# Shaping a nanobody against a toxin-antitoxin repressor

A surface crowded with arginines poses an awkward chemical problem. Each offers a charged tip and a long, partly nonpolar stem, and here they share a largely helical site with isoleucines and glutamates, so a binder must accommodate both charges as well as hydrocarbon. The target is the cytotoxic translational repressor of a toxin-antitoxin stability system from Verrucomicrobiota, and the binder is a nanobody. Nothing here was made or tested in the laboratory; all structures and binding effects are predictions.

Target sequence: MKSVRIEATLRKKIRGKPLAQRRAIGRRIAEIQEAIGKPHLHRGLGLRKLRDEYFEVRLGLQERLVFENTSDALVFEFIGNHDEVKRFLRGR

Starting nanobody: QVQLVESGGGLVQAGGSLRLSCAASGRGSLLKIMGWFRQAPGKERESVAAIRSGDGRTHYADSVKGRFTISRDNSKNTVYLQMNSLKPEDTAVYYCAADFFDDDWDADWILYWGQGTQVTVSS

Here is the predicted structure of the unmutated complex.
């Protein structure tokens, strides 16, 4: 099971959210961590591969959580709506 | 949802021992860190001990190192705090705490708290 890292900018944004949202995000990250490396489970999680090793998962109606699947860690880097994720990826 | 239920508090003489338990119900298998904070009357809540479920790494407050031992039974989603060589200064309400984020152990950001259990150490 890969370790989880959360980029400092994303961590600050999550900590600014209401408790219920923070709990939902944390639960989602834990679920992703348990499923990654088990290809038969990826489709059932609602994971979507973006490009390179970037992936997104939905958080409710509008928000997406973006992570990079590296060799040694899942690096959670961004949260935002569809257009914001597109802009985030362009800068990479 | 996750609920945390503590047990094991009570009154004990200085030098004595107590063992606290905290069971996580519901989706407790997804918790990545569990542990204990304590709060004495008139003082701020402080970290006591924590254990990460993934690698079992532990962290202790300096004031309890060598006297307290935290452990976890992952099959029961239960954390234990063995408290030895208790001192009157250990008197406090002990709160179980748990989180999905295991890279920080900070009371302001803890997602789940138990109701607390009183530990009283008499001289």
């Amino acid at each position: 099971m890969k370790s989880v890292r959360i980029e400092a900018t994303l961590r600050k944004k999550i900590r600014g959210k209401p408790l219920a949202q923070r709990r939902a995000i944390g639960r989602r990250i834990a679920e992703i961590q348990e499923a990654i490396g088990k290809p038969h489970l990826h489709r059932g999680l609602g994971l979507r591969k973006l490009r390179d090793e970037y992936f997104e998962v939905r958080l409710g109606l509008q928000e997406r959580l973006v992570f990079e699947n590296t060799s040694d860690a899942l690096v959670f880097e961004f949260i935002g709506n569809h257009d914001e994720v597109k802009r985030f990826l362009r800068g990479r | 949802q996750v609920q945390l239920v503590e047990s094991g508090g009570g009154l004990v003489q200085a030098g004595g021992s107590l063992r606290l338990s905290c069971a996580a119900s519901g989706r407790g298998s997804l918790l990545k860190i569990m542990g204990w904070f304590r709060q004495a009357p008139g003082k701020e809540r402080e970290s006591v001990a924590a254990i990460r479920s993934g690698d079992g790494r532990t962290h202790y407050a300096d004031s309890v190192k060598g006297r307290f031992t935290i452990s976890r039974d992952n099959s029961k989603n239960t954390v234990y705090l063995q408290m030895n060589s208790l001192k009157p200064e250990d008197t406090a309400v002990y709160y179980c705490a748990a989180d999905f984020f295991d890279d920080d152990w900070d009371a302001d950001w803890i997602l789940y708290w138990g109701q607390g259990t009183q530990v009283t150490v008499s001289s």

Numbering runs sequentially along each chain, not by an antibody scheme. All mutations are in the binder, whose starting form has no reliably modelled position on the target.

## 1. Tyr112Trp

The first candidate enlarges an aromatic residue in CDR3, Tyr112, which has no dependable contacts at this stage. It ranks lower than the start. The pose remains uncertain with tryptophan, so there is no interface from which to read a reason.

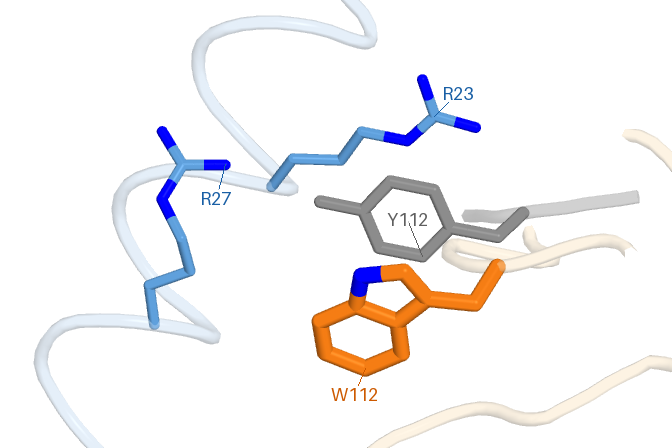
Tyr112Trp near target Arg23 and Arg27, with the old side chain gray, the new one orange and target residues blue. In every panel, a dashed line is a polar contact in that particular model; the discussion ignores those that don't recur across predictions.

## 2. Arg27His + Leu30Asn + Tyr112Leu

In CDR1, the binder's Arg27 becomes histidine and Leu30 becomes polar, while CDR3 loses the ring at 112. None of the original residues has an established partner. Predicted affinity decreases, and the nanobody still finds no settled position.

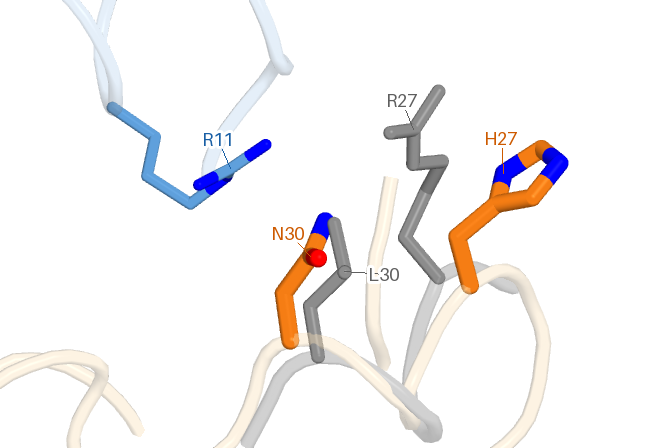
Leu30Asn and Arg27His with target Arg11, the old binder overlaid on the new pose.

## 3. Ser29Ile + Phe100Ala + Tyr112Arg

Again working from the unplaced starting design, this candidate adds a hydrophobic side chain to CDR1 and replaces two CDR3 rings with alanine and arginine. It scores below the start. Its placement is just as doubtful, and the mutations cannot be judged separately.

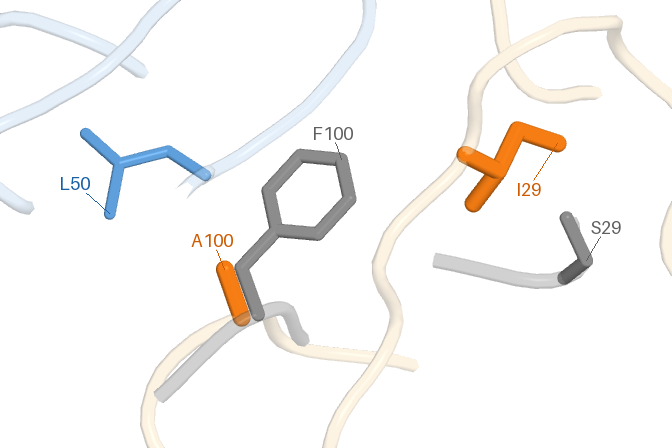
Phe100Ala and Ser29Ile with target Leu50, the old binder overlaid on the new pose.

## 4. Phe101Ile + Asp103Gly + Asp104Leu

The middle of CDR3, with no known contacts yet, gives up a ring and two negative charges. The result is a poorer predicted binder. Making the loop more aliphatic in this way does not produce a credible pose.

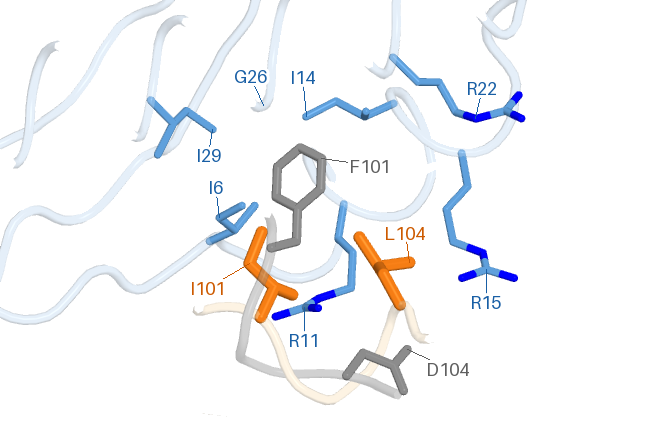
Phe101Ile and Asp104Leu among target residues including Ile6, Arg11, Ile14, Arg15 and Ile29.

## 5. Leu111Glu

An acid replaces Leu111 of CDR3, whose partners are likewise undefined. The mutation is expected to hurt. The complex stays uncertain, and extra negative charge at this position is apparently not enough to engage an arginine-rich target.

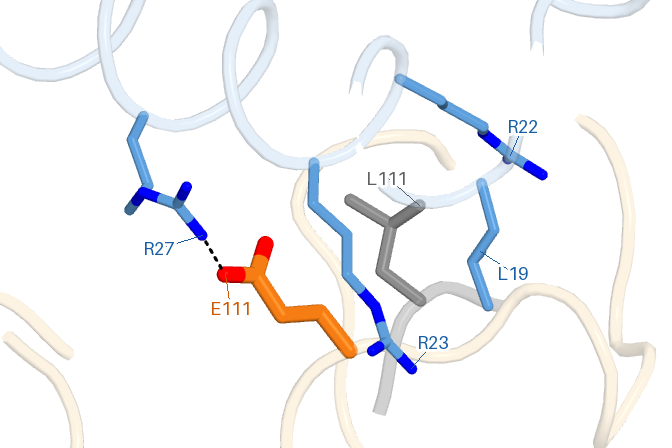
Leu111Glu beside target Leu19, Arg22, Arg23 and Arg27.

## 6. Asp102Glu

This mutation keeps the charge of Asp102 in the still unplaced CDR3 and lengthens it by one methylene. Predicted affinity increases sharply, and the candidate becomes the best design so far, with a pose clear enough to interpret.

Glu102 itself makes no consistent contact with the target, so direct interactions do not explain the gain. It may favor a loop shape that presents its neighbors better.

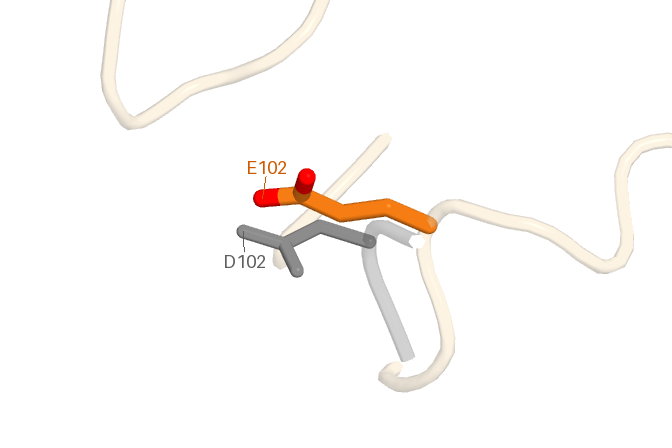
Asp102Glu, with no target residue near enough to draw.

## 7. Phe100Tyr + Phe101Tyr + Asp104Tyr

Three CDR3 residues become tyrosine. Beforehand, Phe100 rests on target Gly26 and Arg27, Phe101 nestles among Ile6, Ile14, Ile25 and Gly26, and Asp104 forms salt bridges with Arg11 and Arg15. The candidate ranks higher, and all three mutations join Glu102.

Tyr100 extends its packing to target Ala30. Tyr101 lies against Ile6, Gly26 and Ile29 and hydrogen-bonds to the Gly26 backbone, while Tyr104 packs against Ile6 and Arg11 and bonds to the Ile6 backbone. Elsewhere, binder Trp109 moves from target Arg22 to Arg11 and Ile14, and binder Lys32 trades a hydrogen bond to Gln33 for a salt bridge with Glu34. Ring packing and backbone hydrogen bonds plausibly outweigh the lost ion pairs, though no single tyrosine can take the credit.

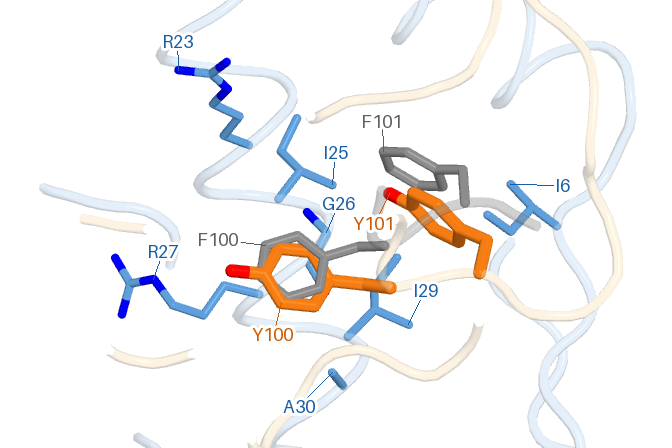
Phe101Tyr and Phe100Tyr with target residues including Ile6, Gly26, Arg27, Ile29 and Ala30.

## 8. Tyr104Phe + Leu111Asn

Tyr104, which engages target Ile6 and Arg11, loses its hydroxyl. Leu111, which lies along target Arg22 and Arg23 and makes a backbone hydrogen bond with the latter, becomes polar. This candidate scores far below the best design so far, and the pose becomes unreliable again. Losing a hydrogen-bonding group and losing nonpolar contact with the arginine stems could each contribute.

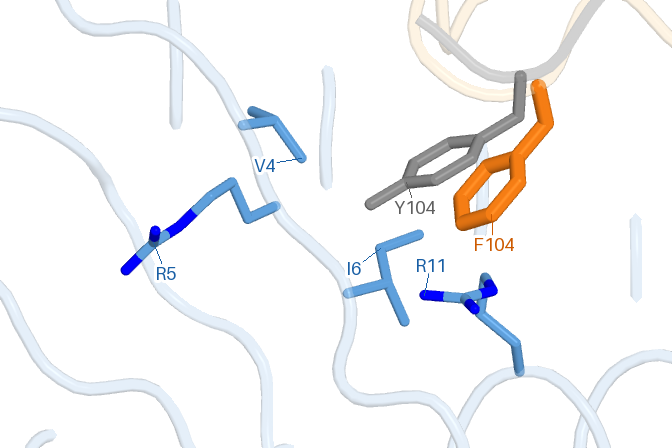
Tyr104Phe with target Val4, Arg5, Ile6 and Arg11, the variant overlaid on the earlier pose.

## 9. Ile33Gly + Asp99Asn

Neither Ile33 in CDR1 nor Asp99 in CDR3 touches the target consistently; one now loses its side chain, the other its charge. Together they give a better predicted binder, and both are carried forward.

The new residues also stay off the target. Binder Leu30 gains packing against target Glu31, while Tyr101 loses its hydrogen bond to Gly26. The benefit is probably indirect, perhaps a small resettling of the loops.

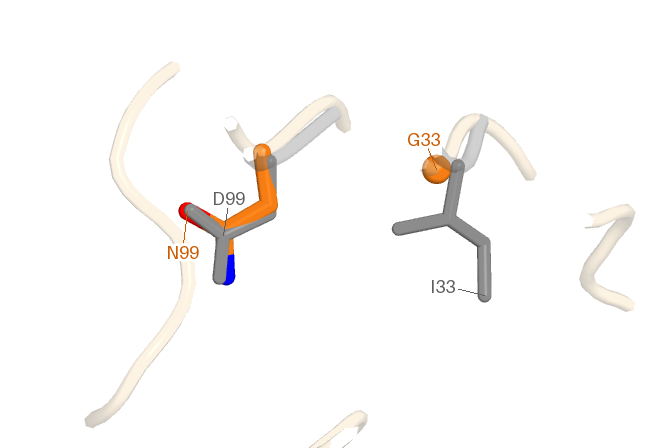
Ile33Gly and Asp99Asn, with no target residue within drawing distance.

## 10. Tyr100Phe + Glu102Gly + Asp108Asn

Going into this candidate, Tyr100 covers target Gly26, Arg27 and Ala30, Glu102 just grazes Gln33, and Asp108 pairs with Arg15. The three mutations are expected to hurt badly.

Phe100 keeps the same packing partners, but Gly102 makes no steady contact and Asn108 only brushes target Arg15 and Arg22. The lost salt bridge is one likely cause. Another is the glycine, given how sensitive position 102 has already proved.

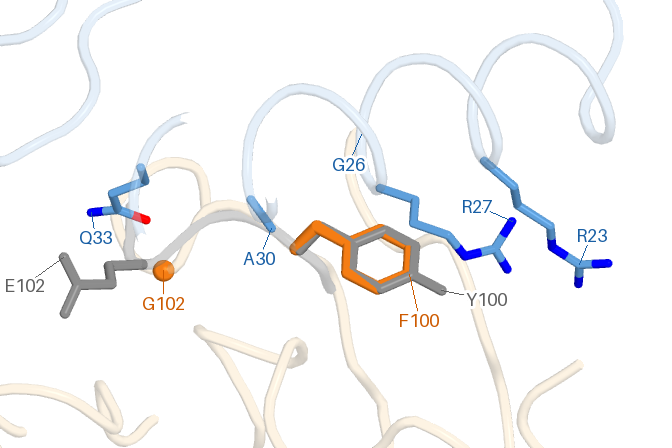
Tyr100Phe and Glu102Gly near target Arg23, Gly26, Arg27, Ala30 and Gln33.

## 11. Lys32Leu

Lys32 in CDR1 lies against target Ala30 and Glu34 and forms a salt bridge with that glutamate. With leucine in its place, predicted affinity decreases.

Leu32 merely skims target Met1, Ala30 and Gln33. Binder Tyr101 recovers its hydrogen bond to Gly26, and Asp106 loses a salt bridge with Arg15. The simplest reading is that position 32 needs both reach and positive charge to engage Glu34.

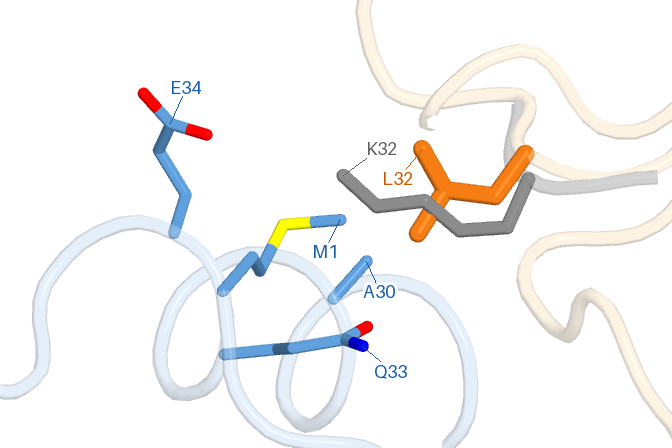
Lys32Leu beside target Met1, Ala30, Gln33 and Glu34.

## 12. Asp106Tyr

In the best design so far, Asp106 of CDR3 shares target Arg15 with Asp108. Replacing it with tyrosine leaves the ranking essentially unchanged, and the aspartate stays.

Tyr106 finds no lasting contact, while Asp108 now also packs against Arg15. The salt bridge from 106 seems dispensable, perhaps because the other acid already serves this arginine.

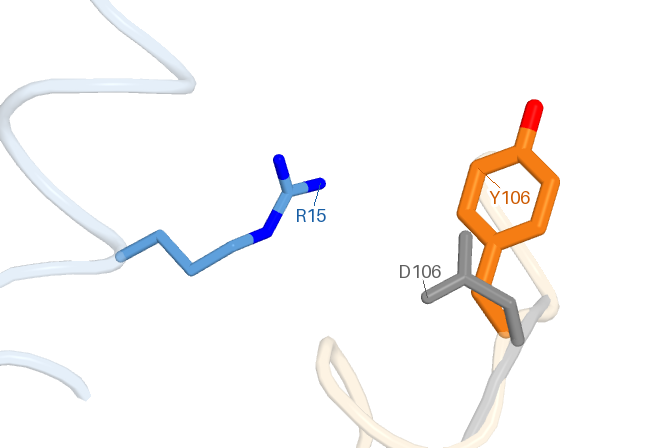
Asp106Tyr next to target Arg15.

## 13. Trp109Tyr

Trp109 in CDR3 spreads across target Arg11, Ile14 and Arg15, and this candidate gives it a smaller ring. It is a much poorer predicted binder.

Tyr109 still touches both arginines but no longer reaches Ile14. Because this is a single mutation, the lesson is fairly direct: the broad indole probably matters for covering the hydrophobic residue as well as the arginines.

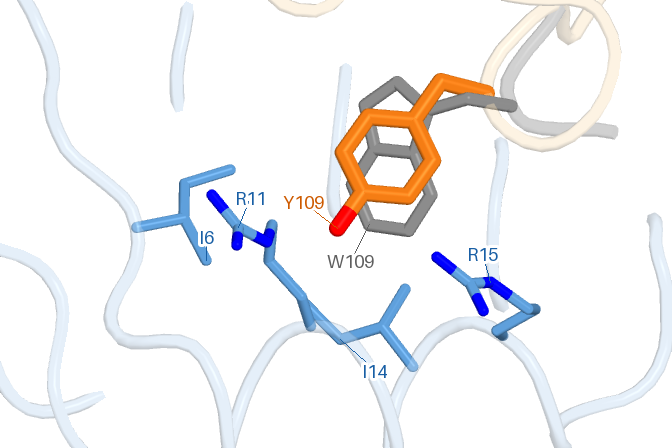
Trp109Tyr with target Ile6, Arg11, Ile14 and Arg15.

## 14. Leu30Arg

Binder Leu30 sits against target Arg27, Ala30, Glu31 and Glu34, a patch that is partly nonpolar and partly acidic. An arginine here scores about level with the best design so far and is not retained.

Arg30 forms salt bridges with both glutamates but gives up the packing on target Arg27 and Ala30; binder Asp106 also loses its bridge to Arg15. The new ion pairs, which carry a cost in displaced water, appear only to offset what is lost.

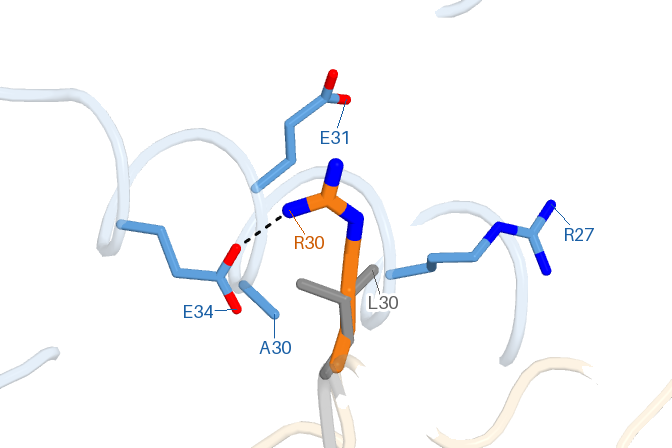
Leu30Arg facing target Arg27, Ala30, Glu31 and Glu34.

## 15. Ser29Asn + Leu30Tyr + Tyr100Gln

Ser29 barely reaches target Glu34, Leu30 occupies the patch just described, and Tyr100 covers Gly26, Arg27 and Ala30. With all three mutated, predicted affinity decreases steeply.

Asn29 has no stable partner, Tyr30 misses target Glu34, and Gln100 misses Ala30. Binder Lys32 also exchanges its Glu34 salt bridge for a hydrogen bond to Gln33. The grip on this helix seems to loosen in several places, and no one mutation can be blamed.

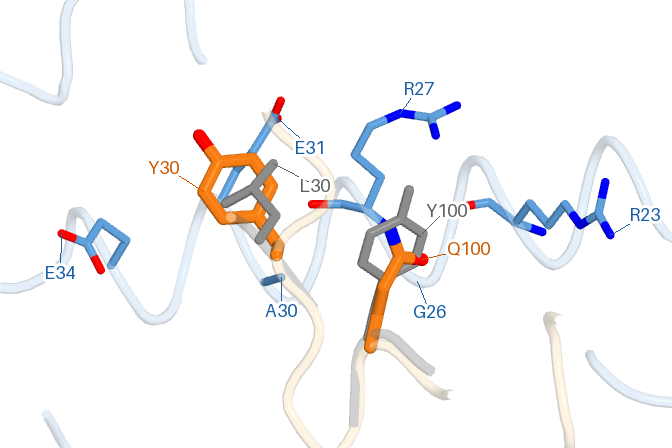
Leu30Tyr and Tyr100Gln along target Arg23, Gly26, Arg27, Ala30, Glu31 and Glu34.

## 16. Leu30Tyr + Lys32Glu

Leu30, on its mixed patch, again becomes tyrosine, this time with a charge reversal at Lys32, the partner of target Glu34. The candidate ranks far lower.

Tyr30 now packs only against target Met1, and Glu32 scarcely touches Gln33. Even Tyr104, over in CDR3, loses its hold on target Ile6. Repulsion between Glu32 and the target's glutamates could displace the binder, though the bulky tyrosine may share responsibility.

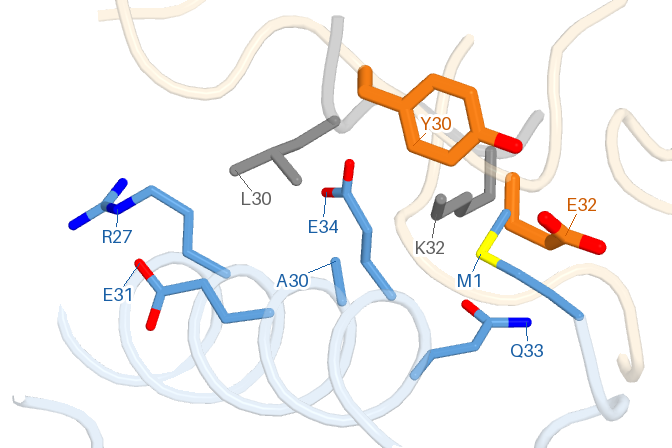
Leu30Tyr and Lys32Glu with target Met1, Arg27, Ala30, Glu31, Gln33 and Glu34.

## 17. Tyr104Pro

Tyr104 packs against target Ile6 and Arg11 and hydrogen-bonds to the Ile6 backbone. Substituting proline is expected to hurt.

Pro104 makes no sustained contact. This isolates the position and suggests that the tyrosine's interactions are useful, although proline may also distort the loop.

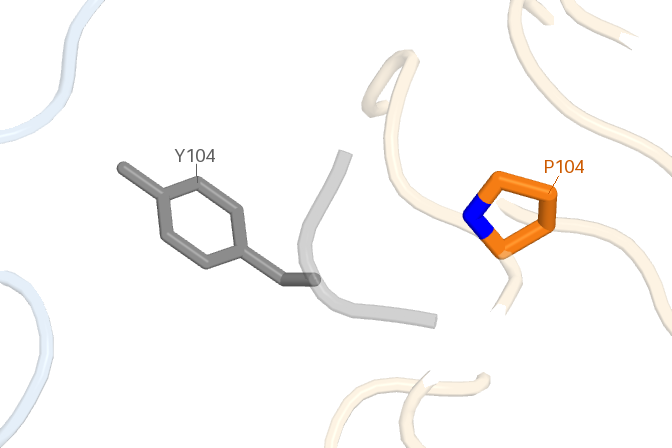
Tyr104Pro, the old binder overlaid on the new pose, with no target residue close enough to show.

## 18. Lys32Arg

Lys32 keeps its positive charge but gains a guanidinium group where it meets target Ala30 and Glu34. Predicted affinity hardly moves, so lysine remains.

Arg32 preserves the Glu34 salt bridge, packs against target Met1 and Ala30, and hydrogen-bonds to Gln33 and the Ala30 backbone. These additions bring no evident gain. Together with the leucine and glutamate results, this points to a long, positive side chain as the main requirement.

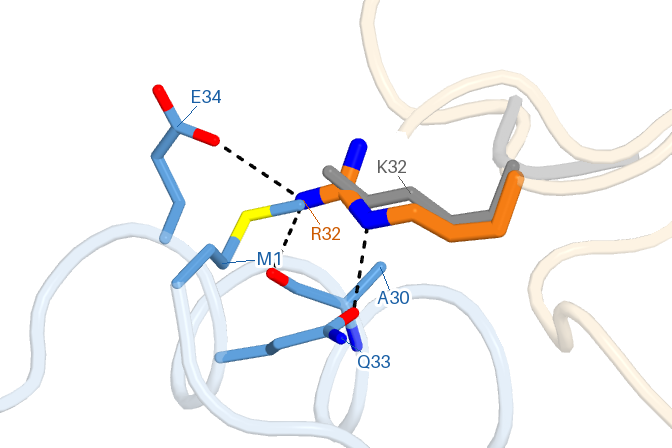
Lys32Arg beside target Met1, Ala30, Gln33 and Glu34.

## What this target wants

The best design overall is candidate 9, carrying Ile33Gly + Asp99Asn + Phe100Tyr + Phe101Tyr + Asp102Glu + Asp104Tyr. It ranks far above the start and has a confidently modelled interface.

Final nanobody: QVQLVESGGGLVQAGGSLRLSCAASGRGSLLKGMGWFRQAPGKERESVAAIRSGDGRTHYADSVKGRFTISRDNSKNTVYLQMNSLKPEDTAVYYCAANYYEDYWDADWILYWGQGTQVTVSS

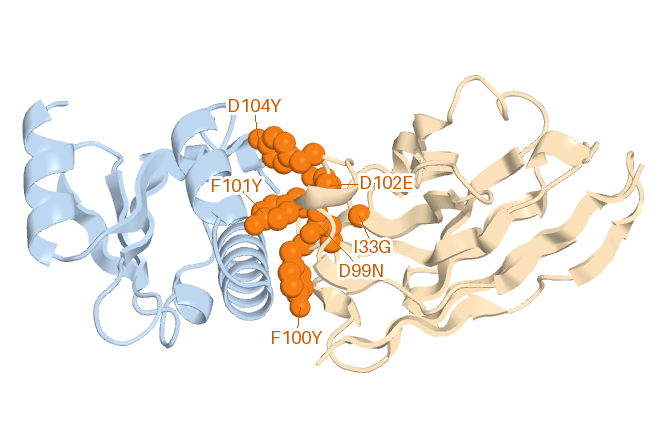
The final complex, with the target pale blue, the binder pale orange and side chains that differ from the start as orange spheres.

The predictions favor a CDR3 that covers the site with aromatic rings. The clearest case is Trp109 across target Arg11, Ile14 and Arg15. Tyr104 ties onto the strand at target Ile6, while Tyr100 and Tyr101 cover the helix around Gly26, where the lack of a side chain leaves room for rings. Binder Leu111 lies along target Arg22 and Arg23, and Tyr112 against Arg23, though neither is varied alone in this pose.

Charge is favored in particular places. Binder position 32 prefers lysine or arginine opposite target Glu34, and position 30 accepts leucine or arginine. Keeping Asp108 opposite target Arg15 looks prudent, whereas Asp106 is replaceable. Glu102, and the Gly33 and Asn99 pair, are favored despite little or no direct contact.

The predictions argue against tyrosine at 109, proline at 104, and leucine or an acid at 32. Tyrosine at 30, glutamine at 100, glycine at 102 and asparagine at 111 are also suspect, but only as parts of combinations. Extra salt bridges alone do not guarantee better predicted binding: this surface seems to want its nonpolar parts covered as much as its charges paired.